Nanobody substitutions against a diphthamide synthase domain-containing protein

The target was a diphthamide synthase domain-containing protein from Bacillaceae.

Target sequence: MNKRYALSWSGGKDCTMVLHLLKAQGVDVACLVTTVPIETGRTFGHDEKMDLIDAQSKSLGIPVHFIQCRYDHYTEDFIHDLKKLKDEFALDGIAYGDIYLDGHFEWGERTAEAAGIEAVFPLKGKQAESAAMLDRFIETGYKALIIRVRRDKMDPKFLGRKLDESFAEDAAKTDCCPMGENGEFHTFVYDGPLFSEPINIEPGEVIESEASFRLDISLSIPAR

Starting nanobody, numbered sequentially along the chain: DVQLVESGGGLVQPGGSLRLSCAASGDTFHIYLMGWYRQAPGKQRELVATINIDGETYYADSVKGRFTISRDNAKNTVYLQMNSLRPEDTAVYYCNAGDGSGGRLVLQYWGQGTLVTVSS

Here is the predicted structure of the unmutated complex.
Amino acid sequence: MNKRYALSWSGGKDCTMVLHLLKAQGVDVACLVTTVPIETGRTFGHDEKMDLIDAQSKSLGIPVHFIQCRYDHYTEDFIHDLKKLKDEFALDGIAYGDIYLDGHFEWGERTAEAAGIEAVFPLKGKQAESAAMLDRFIETGYKALIIRVRRDKMDPKFLGRKLDESFAEDAAKTDCCPMGENGEFHTFVYDGPLFSEPINIEPGEVIESEASFRLDISLSIPAR
Amino acid sequence: DVQLVESGGGLVQPGGSLRLSCAASGDTFHIYLMGWYRQAPGKQRELVATINIDGETYYADSVKGRFTISRDNAKNTVYLQMNSLRPEDTAVYYCNAGDGSGGRLVLQYWGQGTLVTVSS
């Protein structure tokens, strides 16, 4: 009997690596789950537009469910929708891309338990293993762009770079987690082995705040 | 770990003004969203205002045009300027901070609260 999983989907490298691993294990990833606060209409932490996530969903051939969530009832709204998805897709579990932050595991386990399904963390490991995890991701052949960096952790010159061996070498010279697990950087994946076609993105303005730099990316219409 | 310390609460007459402050300390680079919630006696806690790291703000309808949220990034401090105060604004005001890593709002932090009383 094949296990059927939802996958928490940020659009970045961590959730893409989870998808890659689950597919290799014969797990049926029935849907992607992305939270969008009612207040902003953009993804948490990554600040991605919904049409970018929808484009990933279409290219991967896996439906995405956007959880419209309230800031003050975020976990409750997540559990509510996860219960509906459990029934709709006959889910056995949900997968998360968290690597070593205990509070993230605890939250993921709590939400899955409340919905009556299991939680899995395919990337779970030690912080010291993060460089090897980045190398493994790069070797898979997925193409990702650096779209956000924390000002106190990474130079804004990293924005717009491809997540490749050159990035890994330069990131190793910083005090950042190579996988950005503490929010040091965020990525957007636009191509790779599981994508039926690349997602055409156009870099826009760099948006500066006291805490971070973000590259405002948008979906472009490719020539057919 | 993040600690939040509120200040600025007190007694004020209707139509008056107060400014609340919330200083964040600790490992604050995870914080994506900060805001203010309030809880009147016998009522559920409700959202008042939020500000994200890009400076985007959101207000409950009941406070729009009267309250302004702002951030001093150099001090890791968020402010709530409350003007034209009404008796129905009486509540304990709580500062909130949320971690947006991993594409989810995880590890919400709360302050102890500061009391605002609006009465003549």

Nothing was measured in the lab, so every structure here was a prediction and every outcome a computed judgement of the interface.

Round 1 made F29T+Y58V in the starting nanobody, and computed binding went up sharply. In CDR1, F29 had rested against target R150, K153 and N182, with a backbone hydrogen bond to R150, whereas the smaller threonine only grazed R150 and K153. In CDR2, valine lay against target E39 as tyrosine had. These contacts did not explain the gain or show which substitution mattered. The variant became the template, the running best on which further substitutions were made.

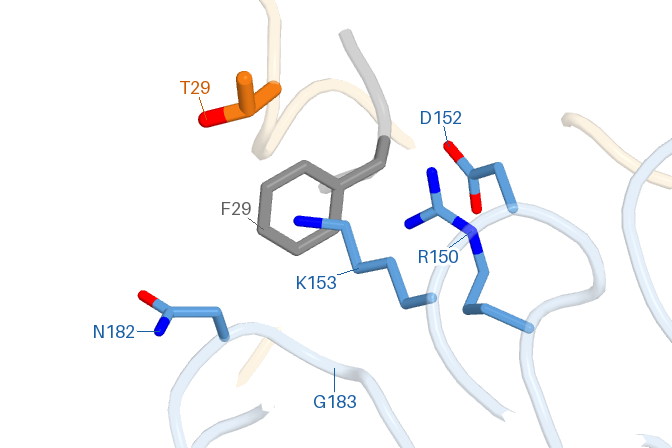
F29T near target R150, K153 and N182, with the old side chain gray, the new one orange and target residues blue. Throughout, dashed lines are the polar contacts of just the one model drawn; the discussion ignores those that don't recur across predictions.

Round 2 tried Y32N+D54H, which ranked far lower than the template. In CDR1, asparagine gave up the contact of the Y32 ring with target F44 and G45. In CDR2, D54 had formed a salt bridge with target R148 and hydrogen bonds to S209 and S212. Histidine still hydrogen-bonded in this region but lacked the negative charge for the bridge. Either loss could have been responsible, and neither substitution was kept.

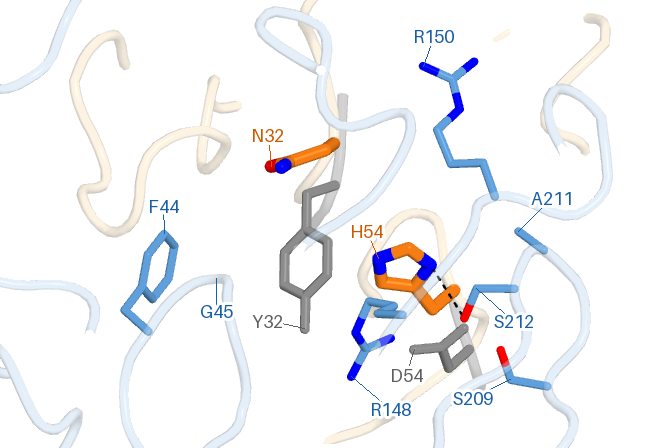
Y32N and D54H with target F44, G45, R148, S209 and S212.

In round 3, L33S+R104T sent computed binding steeply down. Serine in CDR1 preserved the contact of L33 with target Y71. In CDR3, the long R104 side chain had lain against target Y74, Y96 and W107 and paired with D98, while threonine only brushed target S8, F44 and Y74. The nanobody also shifted, and its G103 lost a backbone hydrogen bond to target T35. Losing arginine's reach and charge seemed the likelier cause, though it was not isolated. The template stayed unchanged.

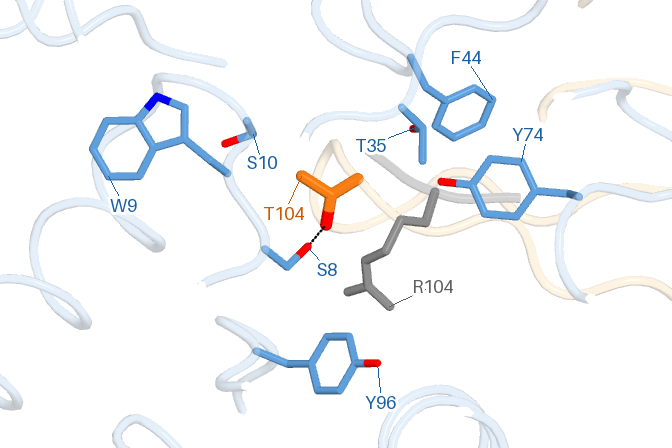
R104T among target S8, T35, F44, Y74 and Y96.

Round 4 introduced L107F in CDR3, and the design ranked higher. Leucine had touched G103 in a target helix, and phenylalanine covered both G103 and neighboring H104. Glycine leaves a helix surface open, which probably suited the broad ring. Elsewhere, binder H30 met target L101, framework W110 met target D72, and binder Q108 hydrogen-bonded to the backbone of target Y71, although the bond to target T35 was lost. L107F joined the template.

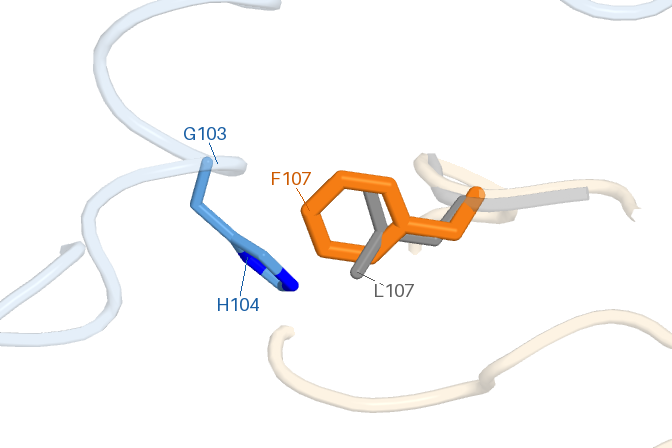
L107F beside target G103 and H104.

With G100V in round 5, the nanobody was expected to be a much weaker binder. This CDR3 glycine had only skimmed target F44 and G45. Valine settled against F44, and binder S101 gained hydrogen bonds to target D98 and H104, so the contacts did not account for the drop. Valine allows fewer backbone shapes than glycine, which may have mattered in this particular sequence. The template retained G100.

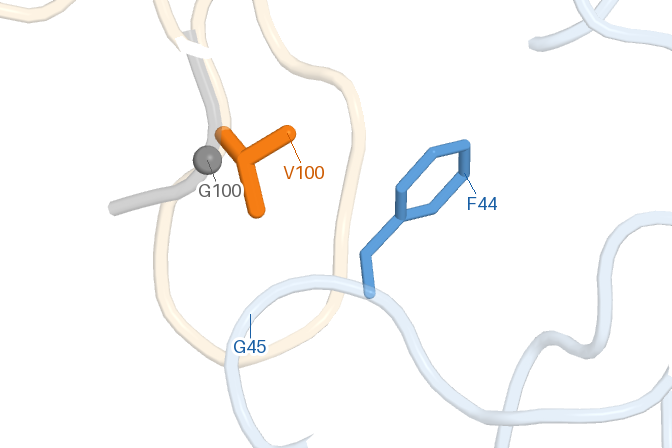
G100V next to target F44 and G45.

Round 6 combined E56D+V58N+V106P and ranked far worse. In CDR2, E56 had sat near the like-charged target D47 but also formed a salt bridge with target R214, and the shorter aspartate made no lasting contact. N58 hardly reached target E39. In CDR3, V106 had leaned on target H104 and W107, whereas proline retained only W107, adding a backbone hydrogen bond to it. All three positions gave something up, so none could be singled out, and the set was discarded.

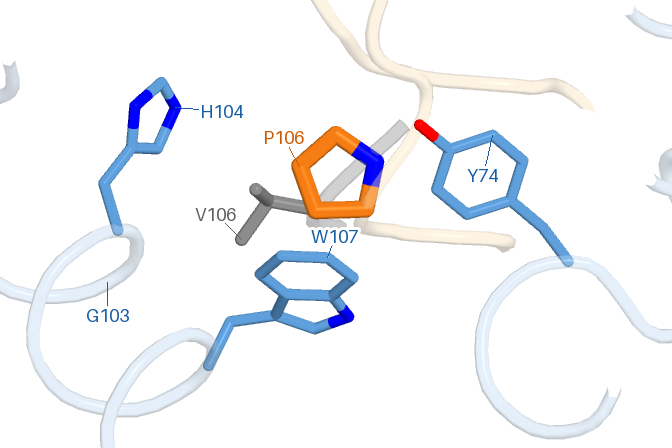
V106P with target Y74, G103, H104 and W107.

Computed binding fell a long way in round 7, with T50Y+L105S. T50 in CDR2 had touched target Y71, and L105 in CDR3 had nestled among target F44, Y71 and Y74, with a backbone hydrogen bond to Y74. The variant could not be placed reliably on the target, leaving its contacts unknown. Serine may have been too small and polar for that aromatic cluster, or tyrosine too bulky at position 50. Neither was carried forward.

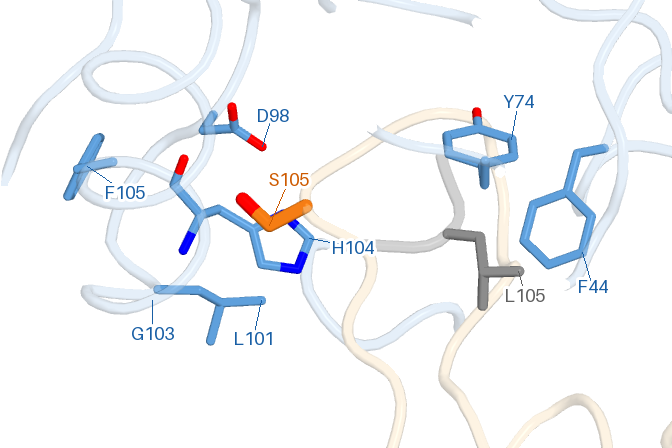
L105S, laid onto the template's pose, near target F44, Y74 and H104.

Round 8 tested V106L, and the ranking stayed about level. Leucine lay against target H104 and W107 as valine had, and added a backbone hydrogen bond to W107. Other hydrogen bonds were traded, with binder S101 replacing D99 as a partner of target H104 and binder L105 losing its backbone bond to target Y74. The site apparently had room for a larger aliphatic side chain, but the template kept valine.

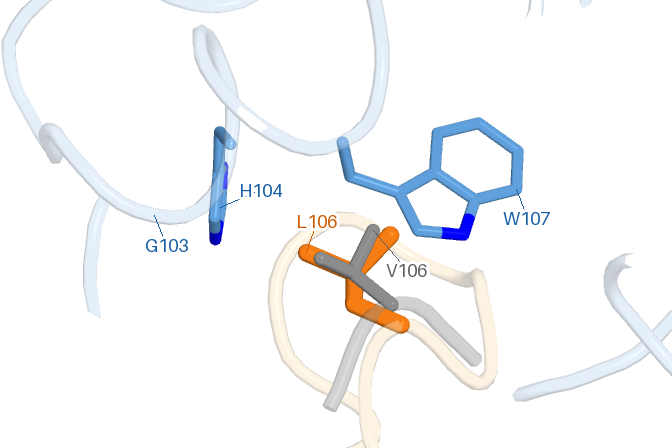
V106L beside target G103, H104 and W107.

In round 9, V106P alone ranked far lower. Proline stayed against target W107 and made backbone hydrogen bonds to target T75 and W107, but lost valine's contact with H104. Binder Y32 also came away from target F44. Since leucine had been tolerated, proline's restricted backbone was a plausible cause. The substitution was dropped, and its effect could have been enough to explain round 6.

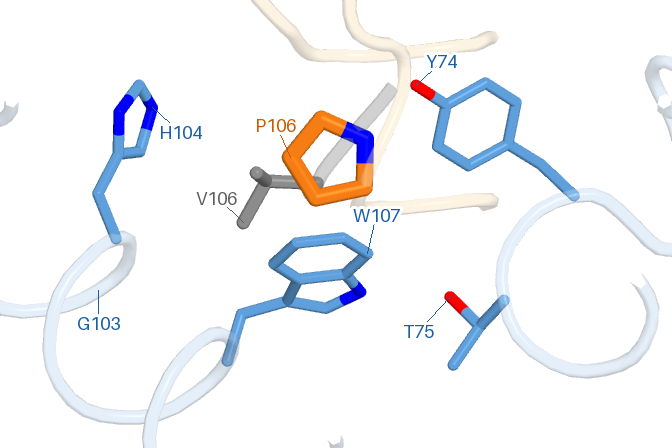
V106P near target T75, H104 and W107.

Round 10 made F107R, which left computed binding essentially unchanged. The ring's contacts with target G103 and H104 gave way to a salt bridge with target E106. A charge pair seemed able to stand in for the aromatic contact, suggesting two ways for this CDR3 position to engage the helix. F107 remained in the template.

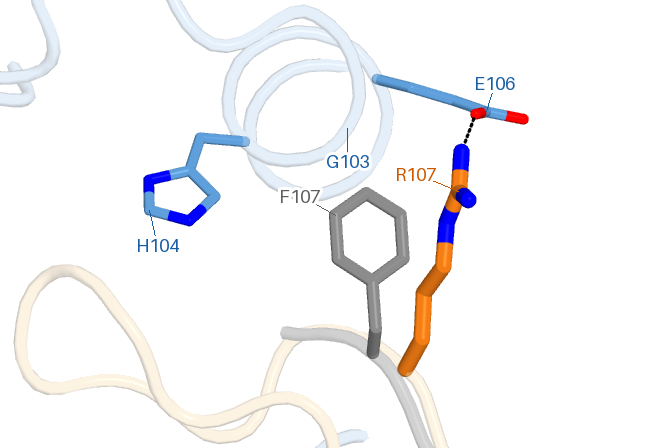
F107R with target G103, H104 and E106.

T29V+V58Y+F107L, in round 11, gave a design expected to be a much weaker binder. V29 grazed target R150 as threonine had, and also N182. Y58 lay against target E39 like valine, and L107 kept target G103 but lost H104. Undoing the round 4 gain probably contributed, while the contacts said little about positions 29 and 58. All three substitutions were set aside.

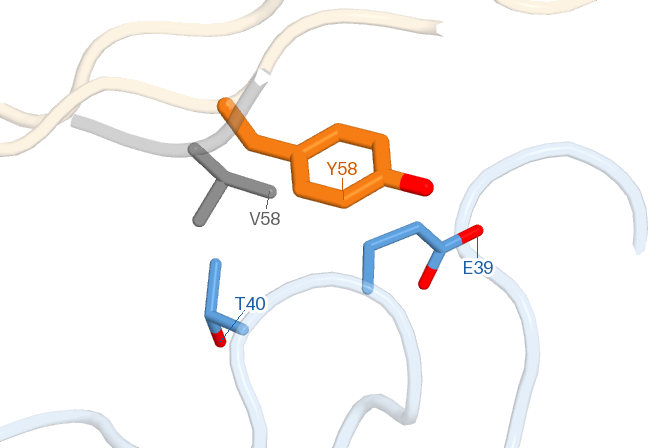
V58Y beside target E39 and T40.

Round 12 brought together H30S+E56D+V106P, and computed binding went down heavily. Serine in CDR1 lost the contacts of H30 with target L101 and N182, and D56 again lacked the bridge to target R214. Proline touched both target H104 and W107 this time, with backbone hydrogen bonds to T75 and W107. Its poor showing alone made it a suspect even with those contacts intact, although the other losses may have added to the cost. The template was not altered.

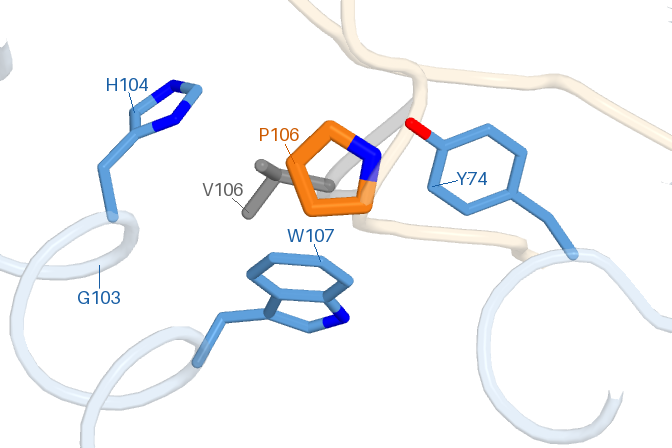
V106P among target Y74, G103, H104 and W107.

The R104K variant of round 13 ranked about the same as the template. Lysine preserved the salt bridge to target D98 and the contacts with Y96 and W107, giving up Y74. Set beside the threonine variant of round 3, this suggested that a long, positively charged side chain mattered more than arginine itself. R104 was retained.

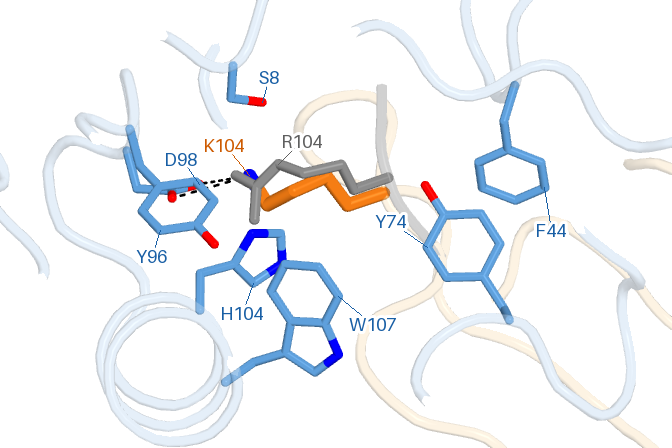
R104K with target Y74, Y96, D98 and W107.

Round 14 paired V58D+G100L, which ranked much worse and was not adopted. Aspartate only brushed target E39 and T40, putting a negative charge near the glutamate on which valine had rested. Leucine pressed on target F44 and G45 more fully than glycine had, while binder Y32 lost F44. As in round 5, a larger residue at position 100 accompanied a drop, but charge repulsion at position 58 was also possible.

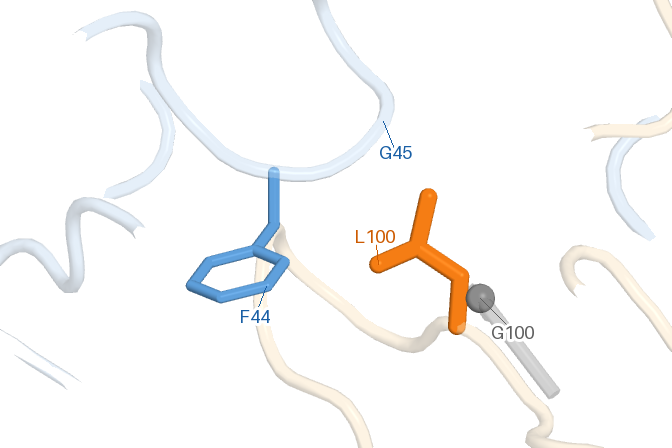
G100L next to target F44 and G45.

In round 15, I31K+G100V+V106L raised computed binding. Position 31 in CDR1 had no consistent target contact before or after. V100 rested on target F44, which glycine had only skimmed, and L106 kept the contacts with target H104 and W107. Binder D54 gained hydrogen bonds to the backbone of target E210, A211 and S212, while binder H30 left target L101 and N182 and binder Y32 left F44. Alone, G100V had ranked far lower and V106L level, so the gain appeared to depend on the combination, perhaps through a resettling of the loops. I31K was never tested separately. All three entered the template.

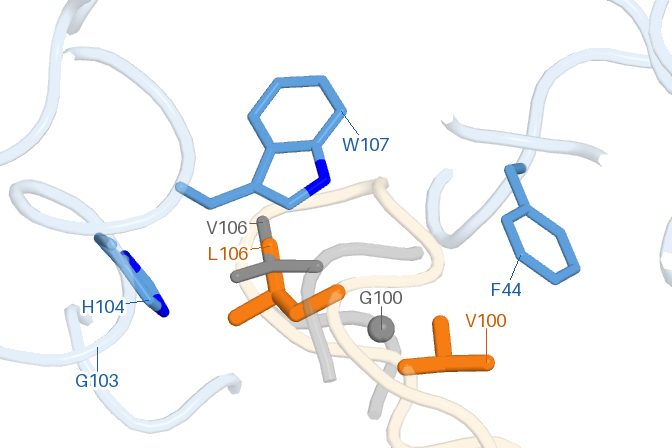
G100V and V106L with target F44, G103, H104 and W107.

Round 16 made I53L in CDR2, and the design ranked lower. Isoleucine had sat against target A211, whereas leucine made only glancing contact with target E210 and A211. Neighboring binder D54 also lost its hydrogen bond to the A211 backbone. The two side chains are the same size, so isoleucine's branching nearer the backbone probably fitted this target loop better. I53 was kept.

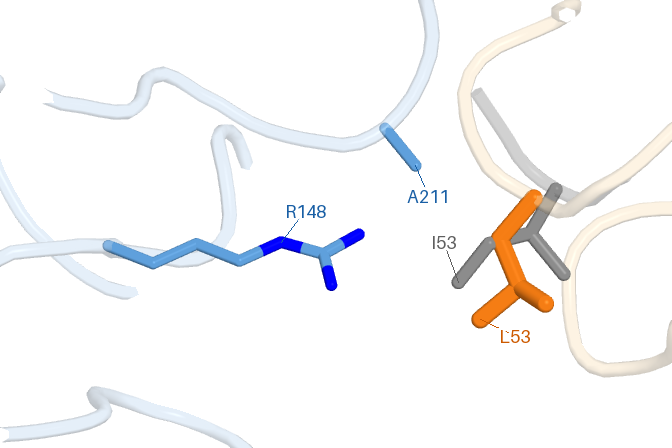
I53L near target R148 and A211.

The best design overall was the round 15 template, F29T+I31K+Y58V+G100V+V106L+L107F. It ranked far higher than the starting nanobody, and its interface was predicted with confidence.

Final sequence: DVQLVESGGGLVQPGGSLRLSCAASGDTTHKYLMGWYRQAPGKQRELVATINIDGETVYADSVKGRFTISRDNAKNTVYLQMNSLRPEDTAVYYCNAGDVSGGRLLFQYWGQGTLVTVSS

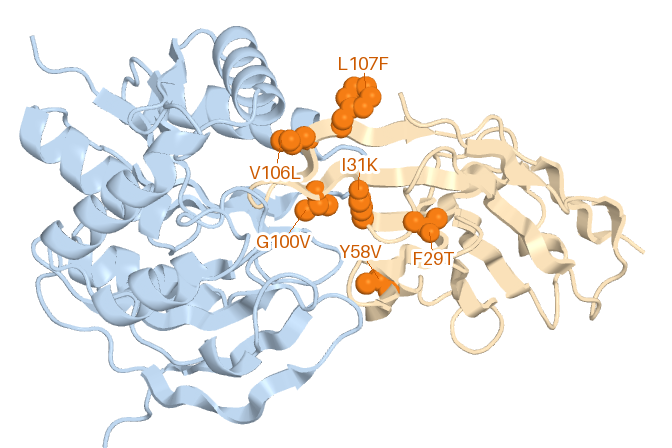
The whole final complex, with the target pale blue, the binder pale orange and side chains that differ from the start as orange spheres.

The predictions favored a binder whose CDR3 covered the target's aromatic residues and paired with its D98. That meant arginine or lysine at binder position 104, L105 among target F44, Y71 and Y74, and valine or leucine at 106 against target H104 and W107. At binder position 107, phenylalanine ranked above leucine, and arginine, paired with target E106, did about as well as phenylalanine.

In CDR2, the favored designs had isoleucine at 53 against target A211 and aspartate at 54, bridging to target R148 and hydrogen-bonding along E210 to S212. Binder L33, T50 and Q108 met target Y71, while framework Y37, R45 and W110 gathered around target D72. Binder T29 and V58 belonged to the higher-ranked designs, although, as with T50, D54 and L105, the evidence came only from combined substitutions.

The predictions disfavored proline at binder position 106 and leucine at 53. Less certainly, they also went against short polar residues at 104 or 105, a bulky one at 50, an acid at 58 and loss of the charge at 54. Valine at 100 was favored only together with K31 and L106, and its added contact alone was no guide to stronger predicted binding.